# Mutations in an antibody Fv modelled against a HigB family toxin

The binder covered the C-terminal helix of its target, the tail that follows it, and part of the neighbouring strands. The target was a HigB family toxin of a type II toxin-antitoxin system from the FCB group, and the binder was an antibody Fv with a heavy chain (HC) and a light chain (LC). All structures and effects described here were predicted by computation, and none was measured.

Target sequence: MRVISRKPLNEFARLYPDSQPGLSAWWKIMKAKSYERPSALKRDFPSASFIGGETTVFNIGGNKYRLVANIVYTMRTVFVEGVYTHIEYDRLTRAGLLGS

Starting Fv: VH: QVQLQESGPGLVKPSETLSLTCSVSGASITSNQSIWIRQPAGKGLEWIGRFSKTGELDYNPSLRSRVTMSVDTSKNQFSLKLTSVTAADTAVYYCARMEVSNRGGKIDIYWGQGTLVTVSS VL: DIQMTQSPATLSASVGDRVSITCRASQSVLNWLAWYQQKPGKAPKLLIYKASNLQSGVPSRFSGSGSGSEFTLTISSLQPDDFAIYYCQQLLEVMSTFGQGTKVEIK

Predicted complex (target, then binder):
Amino acid sequence: MRVISRKPLNEFARLYPDSQPGLSAWWKIMKAKSYERPSALKRDFPSASFIGGETTVFNIGGNKYRLVANIVYTMRTVFVEGVYTHIEYDRLTRAGLLGS
Amino acid sequence: QVQLQESGPGLVKPSETLSLTCSVSGASITSNQSIWIRQPAGKGLEWIGRFSKTGELDYNPSLRSRVTMSVDTSKNQFSLKLTSVTAADTAVYYCARMEVSNRGGKIDIYWGQGTLVTVSS
Amino acid sequence: DIQMTQSPATLSASVGDRVSITCRASQSVLNWLAWYQQKPGKAPKLLIYKASNLQSGVPSRFSGSGSGSEFTLTISSLQPDDFAIYYCQQLLEVMSTFGQGTKVEIK
Repeated sequence: MRVISRKPLNEFARLYPDSQPGLSAWWKIMKAKSYERPSALKRDFPSASFIGGETTVFNIGGNKYRLVANIVYTMRTVFVEGVYTHIEYDRLTRAGLLGS
Repeated sequence: QVQLQESGPGLVKPSETLSLTCSVSGASITSNQSIWIRQPAGKGLEWIGRFSKTGELDYNPSLRSRVTMSVDTSKNQFSLKLTSVTAADTAVYYCARMEVSNRGGKIDIYWGQGTLVTVSS
Repeated sequence: DIQMTQSPATLSASVGDRVSITCRASQSVLNWLAWYQQKPGKAPKLLIYKASNLQSGVPSRFSGSGSGSEFTLTISSLQPDDFAIYYCQQLLEVMSTFGQGTKVEIK
């Protein structure tokens, strides 16, 4: 998949260094694979959540962190919206700030 | 394009109920958040309440005992009622819509033109 | 409740000046901050969303910066059309809150 961009991952890992292994693994898999539909992605990321539209949420470091991405399967492109702590993610959900 | 328009009486007597309707064109009111905001003359903006895209209803705690919002999906309208009004409720009332895109996390916030409601005897 | 405090309350400047308006939140709002321009008798117009993203159709002389609890709106070269009141709004909580406004006066 084409991934845009690594910057949010690097910035988050500076603030939360224990997120680095999970983010690096996620990046490596996403750059190496080409997913044509959500079911194909779910095989590599069984805990991924599809919250509507093209928005997908990945668990990083168990339940500590969430990576939020918009995935356009027809373009083979992943747009990283951000990486959040579990608490920050819950606030975004309540406020309706996550896509779809 | 998405457009919002407030309608309702511009003059309301003290102790009565203020009632406003927002008509939305260019999008379904069930697809994103519907919001009421007010602004007293020469003052700041005050959030009143919202209807989420999942049907959740939230009100400003300071107004909650007097506020009711409702939705008419067949007319693509949402409404505000504020009971037991006083002169302090005199303001320009805006309806608004917040859209959150699933592409790049873009946010669009659309405002109606506003309607002045005066509370006076 | 997250309180938003703007400064200055009034800003007087000449056409062509660089001006900056500051907004401070009582708690972190991450980057979930919007900036608005409001002219007399008009609804607020969205300028900036998510702290730094310029809304479509807004002139490039407007820019936003900051994250967490401190944010800045900058106008790089003030134009006569920029005479207005500017508001910040936090979007992180369901009950959103606004700064009290900054009036920009052109000398």

Numbering runs sequentially along each chain, and residues without an HC or LC label belong to the target. In the starting model, HC Gln33, HC Arg50 and HC Lys53 hydrogen-bonded to the backbone of Ala95, Arg94 and Ser100, respectively. CDR-H3 lay over Leu97 and Gly99, while CDR-L1 and CDR-L3 lined the helix. Each round mutated the best design so far, termed the template, and was compared with it.

## Round 1: HC N102G

For HC N102G, the prediction was stronger binding. In CDR-H3, the backbone of HC Asn102 had hydrogen-bonded to Asn70. The glycine instead bonded to the backbone of Glu54 and to Thr55, and HC Arg103 came to rest against Glu54. Glycine allows backbone angles that other residues disfavor, which probably let the loop settle closer to the target. This variant became the template.

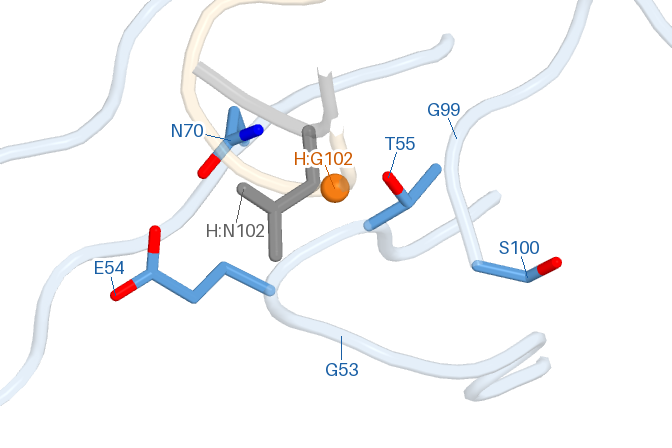
HC N102G near Glu54, Thr55 and Asn70, with the old side chain in gray, the new one in orange and target residues in blue. The close-ups each come from a single predicted structure, whose polar contacts are dashed; the discussion ignores those that don't recur across predictions.

## Round 2: HC R50N + HC R103H

Once HC R50N + HC R103H was introduced, the predicted interaction was severely undermined. HC Arg50 in CDR-H2 had bonded to the Arg94 backbone, and HC Arg103 had formed a salt bridge with Glu54. Asparagine has less reach and histidine is mostly uncharged, so both interactions may have suffered. The variant could not be placed reliably on the target, and the two effects could not be separated.

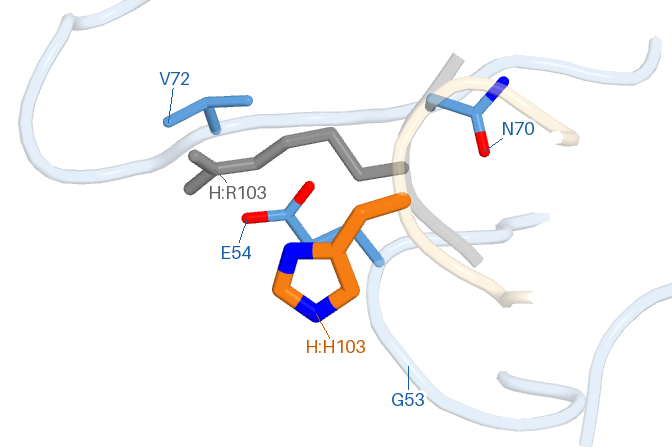
HC R103H with Gly53, Glu54, Asn70 and Val72.

## Round 3: HC G104E

Judged against the template, HC G104E reduced predicted binding. HC Gly104 in CDR-H3 had only grazed Asn70 and Glu81, and the glutamate merely brushed Asn70. LC Leu92 gained contact with the target's Leu92, but HC Gly102 lost its backbone bond to Glu54. An acid near Glu81, or a less pliable loop, may have been responsible.

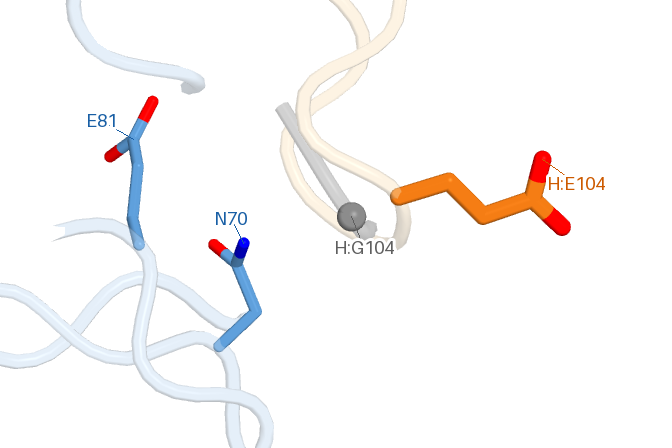
HC G104E with Asn70 and Glu81.

## Round 4: HC S101K + HC G102K

The modelled effect of HC S101K + HC G102K on binding was negative. HC Lys101, like the serine, hardly reached Gly99. HC Lys102 lay against Gly53, Gly99 and Ser100, but its backbone bonded to Asn70 in place of Glu54 and Thr55, as in the starting design. HC Val100 also lost contact with Gly99, and HC Arg103 with Glu54. The pair appeared to undo the loop arrangement from round 1.

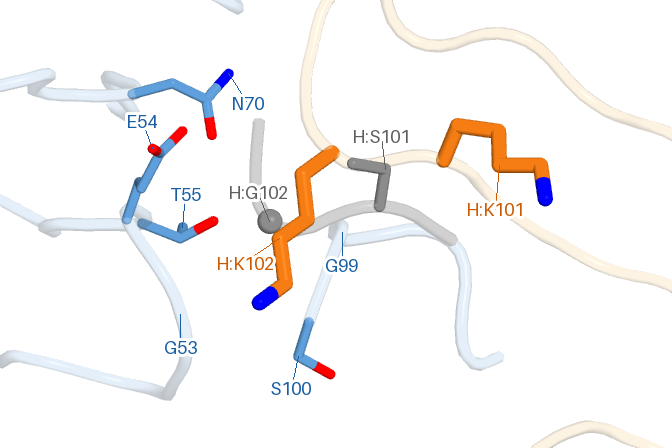
HC S101K + HC G102K with Gly53, Glu54, Thr55, Asn70, Gly99 and Ser100.

## Round 5: HC G102F

For HC G102F, the prediction was weaker binding. The ring covered Gly52, Gly53, Gly99 and Ser100, but the backbone again traded Glu54 and Thr55 for Asn70. HC Lys53 lost its bond to Ser100, HC Arg103 its packing with Glu54, and LC Leu30 its contact with Tyr84. This single mutation suggested that close backbone approach was worth more here than added side-chain surface.

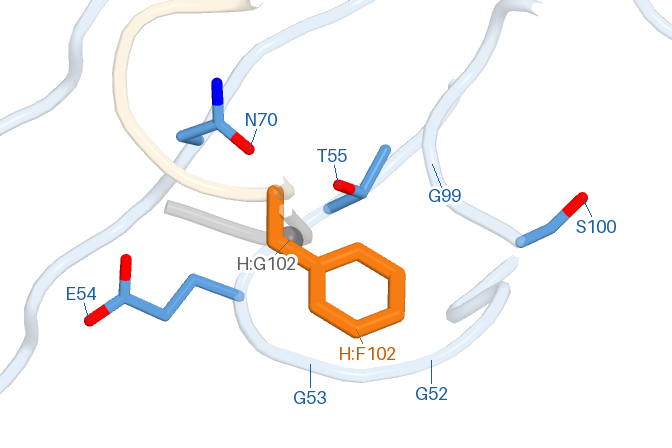
HC G102F with Gly52, Gly53, Glu54, Thr55, Asn70, Gly99 and Ser100.

## Round 6: HC K53R + LC E93D

With HC K53R + LC E93D in place, the predicted interaction stayed about the same. HC Arg53 in CDR-H2 kept the lysine's hydrogen bond to Ser100. In CDR-L3, LC Glu93 had formed a salt bridge with Arg91, whereas the shorter aspartate only skimmed Ala95. Either that bridge contributed little or the arginine offset its loss. The template was retained.

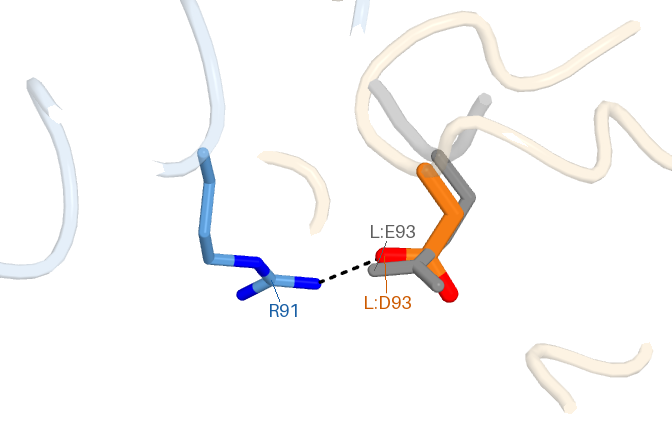
LC E93D with Arg91.

## Round 7: LC L92I

Relative to the template, LC L92I lowered predicted binding. LC Leu92 in CDR-L3 had rested against Arg91. The isoleucine kept that contact and added the target's Leu92, but the HC Gly102 backbone bond to Glu54 disappeared. A different side-chain shape against the helix may have shifted the Fv enough to disturb CDR-H3.

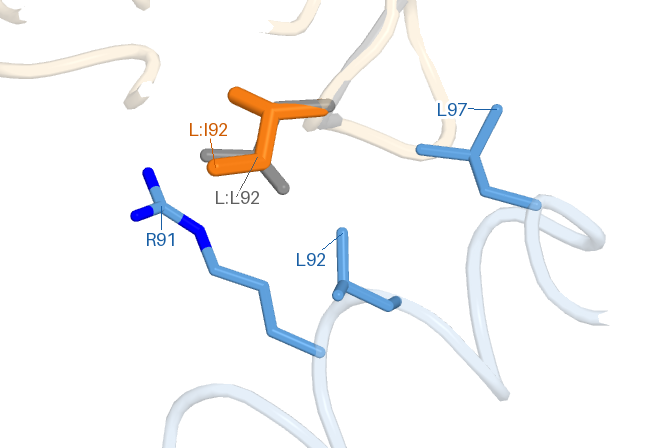
LC L92I with the target's Arg91, Leu92 and Leu97.

## Round 8: LC L30W

The computed effect of LC L30W on binding was unfavorable. LC Leu30 in CDR-L1 had fitted against Tyr84 and Glu88, while the tryptophan met Glu88 and Arg91. HC Gly102 lost its bonds to Glu54 and Thr55, and HC Arg103 no longer packed with Glu54. The bulky indole probably altered how the whole Fv sat.

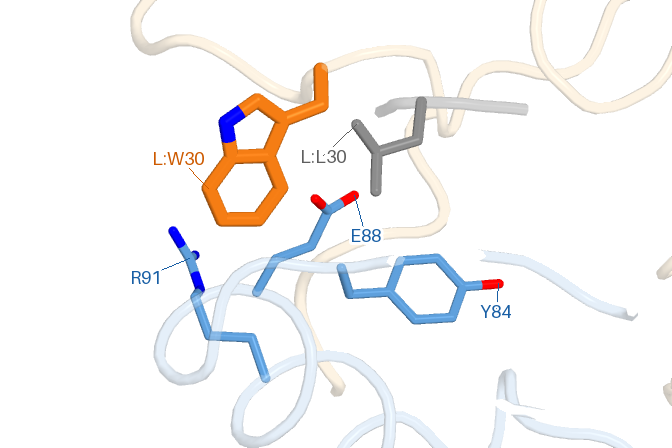
LC L30W with Tyr84, Glu88 and Arg91.

## Round 9: LC L92F

For LC L92F, the prediction was much weaker binding. Like isoleucine, phenylalanine touched both Arg91 and the target's Leu92. However, HC Gly102 lost its bonds to Glu54 and Thr55, and HC Val100 parted from Gly99. With both replacements, extra local contact came with losses in CDR-H3, suggesting that leucine's shape best suited the overall fit.

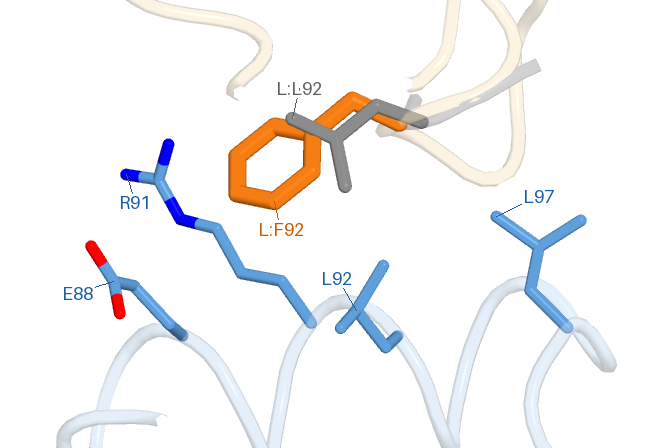
LC L92F with the target's Glu88, Arg91, Leu92 and Leu97.

## Round 10: HC R50S + LC E93F

Once HC R50S + LC E93F was made, the modelled interaction was greatly weakened. The mutations removed the side chain that bonded to the Arg94 backbone and the acid that paired with Arg91. No dependable binding position emerged, so the new contacts were unknown, and this round alone could not apportion the loss.

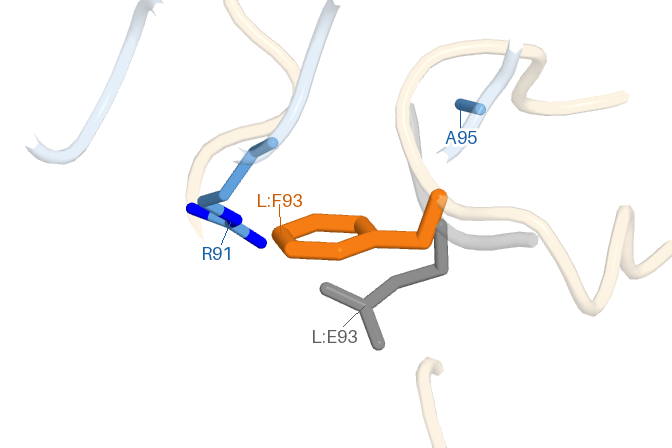
LC E93F with Arg91 and Ala95, with the variant laid onto the template's pose.

## Round 11: HC R50Q + HC D58E

Compared with the template, HC R50Q + HC D58E sharply reduced predicted binding. Both CDR-H2 residues had engaged Arg94, HC Arg50 at its backbone and HC Asp58 through a salt bridge. Glutamine removed a nearby like charge and glutamate kept the acid, yet the model found no reliable arrangement. Side-chain length and geometry may have mattered more than charge alone.

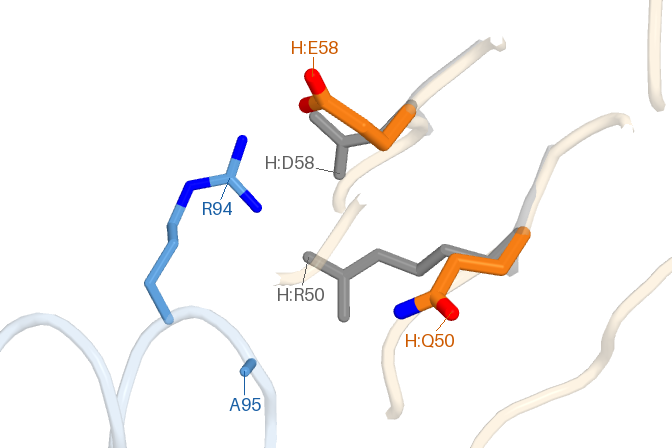
HC R50Q + HC D58E with Arg94 and Ala95, with the variant laid onto the template's pose.

## Round 12: HC R50W

The predicted effect of HC R50W on binding was strongly negative. Tryptophan leaned on Ala95 but did not replace the hydrogen bond to Arg94. In CDR-H3, the HC Gly102 bonds and the HC Arg103 packing were lost as well. Bulk apparently could not stand in for arginine's long, polar reach.

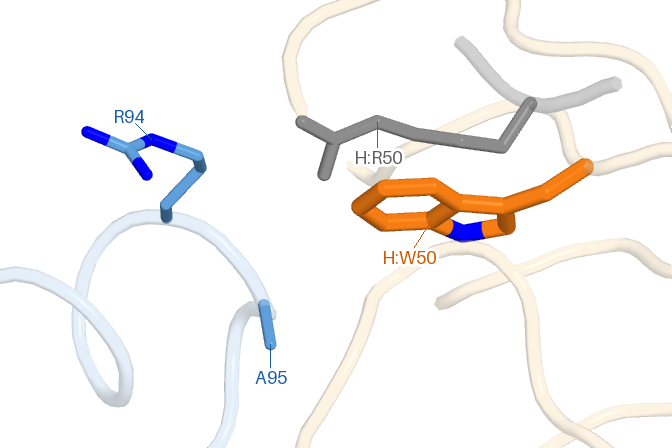
HC R50W with Arg94 and Ala95.

## Round 13: HC R50S

For HC R50S alone, the prediction was far weaker binding, and the variant had no trustworthy placement. This mutation was therefore sufficient for a loss like that in round 10. Every replacement of HC Arg50 had fared badly, despite its like charge close to Arg94. Its bond to the backbone near the end of the helix, where carbonyls tend to be exposed, probably anchored the Fv.

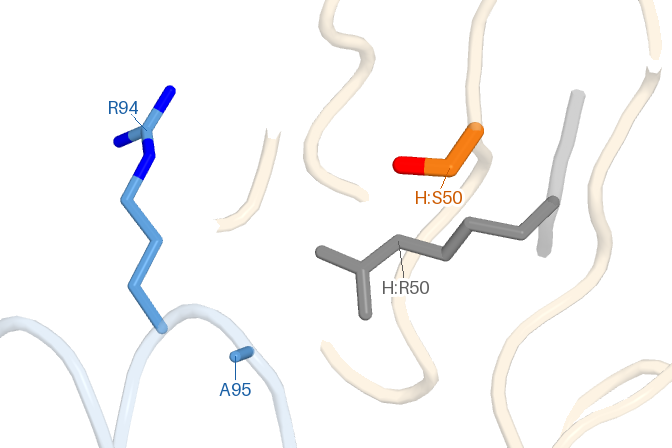
HC R50S with Arg94 and Ala95.

## Round 14: LC W32Y

After LC W32Y was introduced, the predicted interaction was strengthened. LC Trp32 in CDR-L1 had covered the target's Leu92 and Leu97, and tyrosine did the same. The contacts did not explain the gain, although a smaller ring may have fitted this hydrophobic patch more easily. The mutation joined HC N102G in the template.

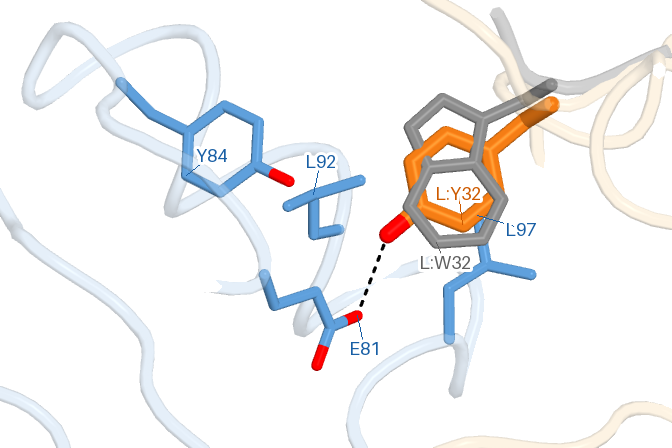
LC W32Y with the target's Glu81, Tyr84, Leu92 and Leu97.

## Round 15: HC S101T + LC Y32I

Judged against the new template, HC S101T + LC Y32I caused a large drop in predicted binding. HC Ser101 had lightly touched Gly99 and Ser100, whereas threonine made no stable contact. LC Ile32 still met both target leucines, but HC Gly102 lost its bond to Glu54. Loss of the flat ring, a β-branched residue in CDR-H3, or both could have been the cause.

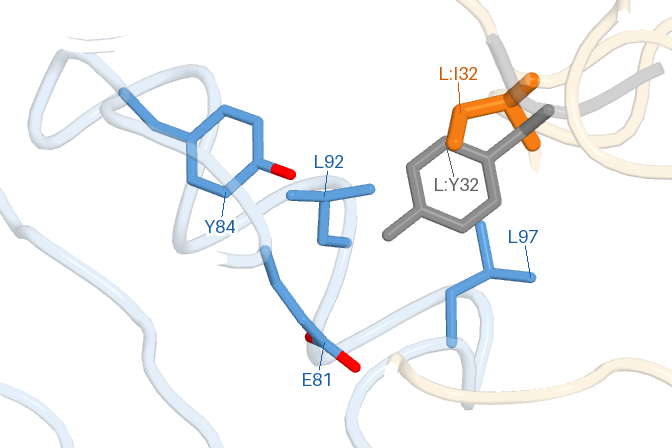
LC Y32I with the target's Glu81, Tyr84, Leu92 and Leu97.

## Round 16: HC G102L + HC G105L

The computed effect of HC G102L + HC G105L on binding was severely negative. HC Gly102 had bonded to Glu54 and HC Gly105 had grazed Asn70, but neither leucine held any lasting contact. The HC Lys53 bond to Ser100, the HC Val100 contact with Gly99 and a salt bridge from LC Lys50 to Glu81 also vanished. The added side chains probably kept CDR-H3 from lying against the target.

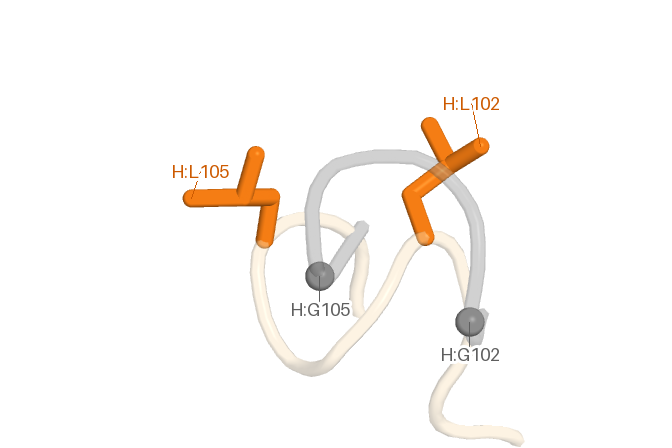
HC G102L + HC G105L, with the old binder laid onto the new pose and no target residue close enough to draw.

## Round 17: HC R103K + LC Y32F

For HC R103K + LC Y32F, the prediction was stronger binding. HC Lys103 lay against Glu54 as the arginine had, preserving a positive charge beside that acid. LC Phe32 still covered the target's Leu92 and Leu97, so the tyrosine hydroxyl appeared dispensable. The unchanged contacts did not account for the gain or assign it to either mutation. Both were carried forward.

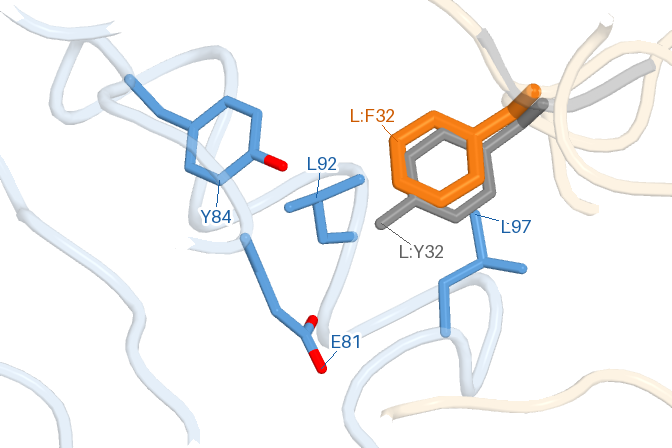
LC Y32F with the target's Glu81, Tyr84, Leu92 and Leu97.

## The final design and what the target favors

The best design overall came from round 17 and differed from the start by HC N102G + HC R103K + LC W32F. Its predicted binding was far better than that of the starting Fv, and its interface was modelled with confidence.

Final Fv: VH: QVQLQESGPGLVKPSETLSLTCSVSGASITSNQSIWIRQPAGKGLEWIGRFSKTGELDYNPSLRSRVTMSVDTSKNQFSLKLTSVTAADTAVYYCARMEVSGKGGKIDIYWGQGTLVTVSS VL: DIQMTQSPATLSASVGDRVSITCRASQSVLNFLAWYQQKPGKAPKLLIYKASNLQSGVPSRFSGSGSGSEFTLTISSLQPDDFAIYYCQQLLEVMSTFGQGTKVEIK

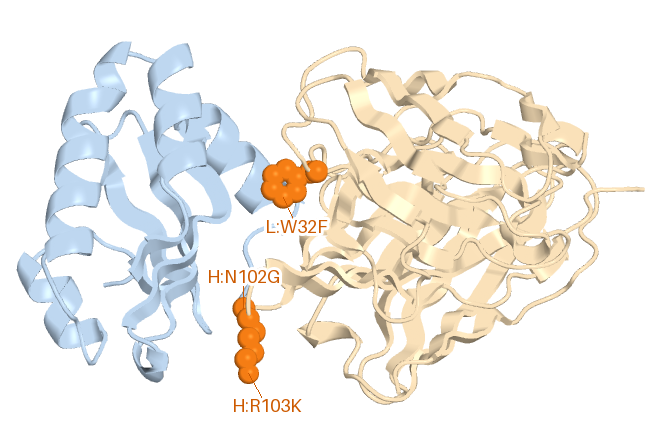
The final complex, with the target in pale blue, the binder in pale orange and side chains that differ from the start as orange spheres.

Along the helix, the predictions favored arginine at HC 50 for the Arg94 backbone, with HC Asp58 pairing with that residue's charge and HC Gln33 bonding to Ala95. The target's Leu92 and Leu97 were best served by a single aromatic ring at LC 32. Leucine was preferred at LC 30, against Tyr84 and Glu88, and at LC 92, against Arg91.

Beside the strands, the predictions favored a glycine-rich CDR-H3 that bound through its backbone, with HC Gly102 meeting Glu54 and HC Gly105 meeting Glu81. Basic side chains at HC 103 and LC 50 complemented the same acids, while HC Val100 and HC Lys53 held the tail.

The changes to avoid were replacing HC Arg50, putting side chains on the CDR-H3 glycines, and enlarging or reshaping the LC leucines at 30 and 92. New side-chain contacts repeatedly failed to improve predicted binding when the backbone bond from HC Gly102 to Glu54 was lost.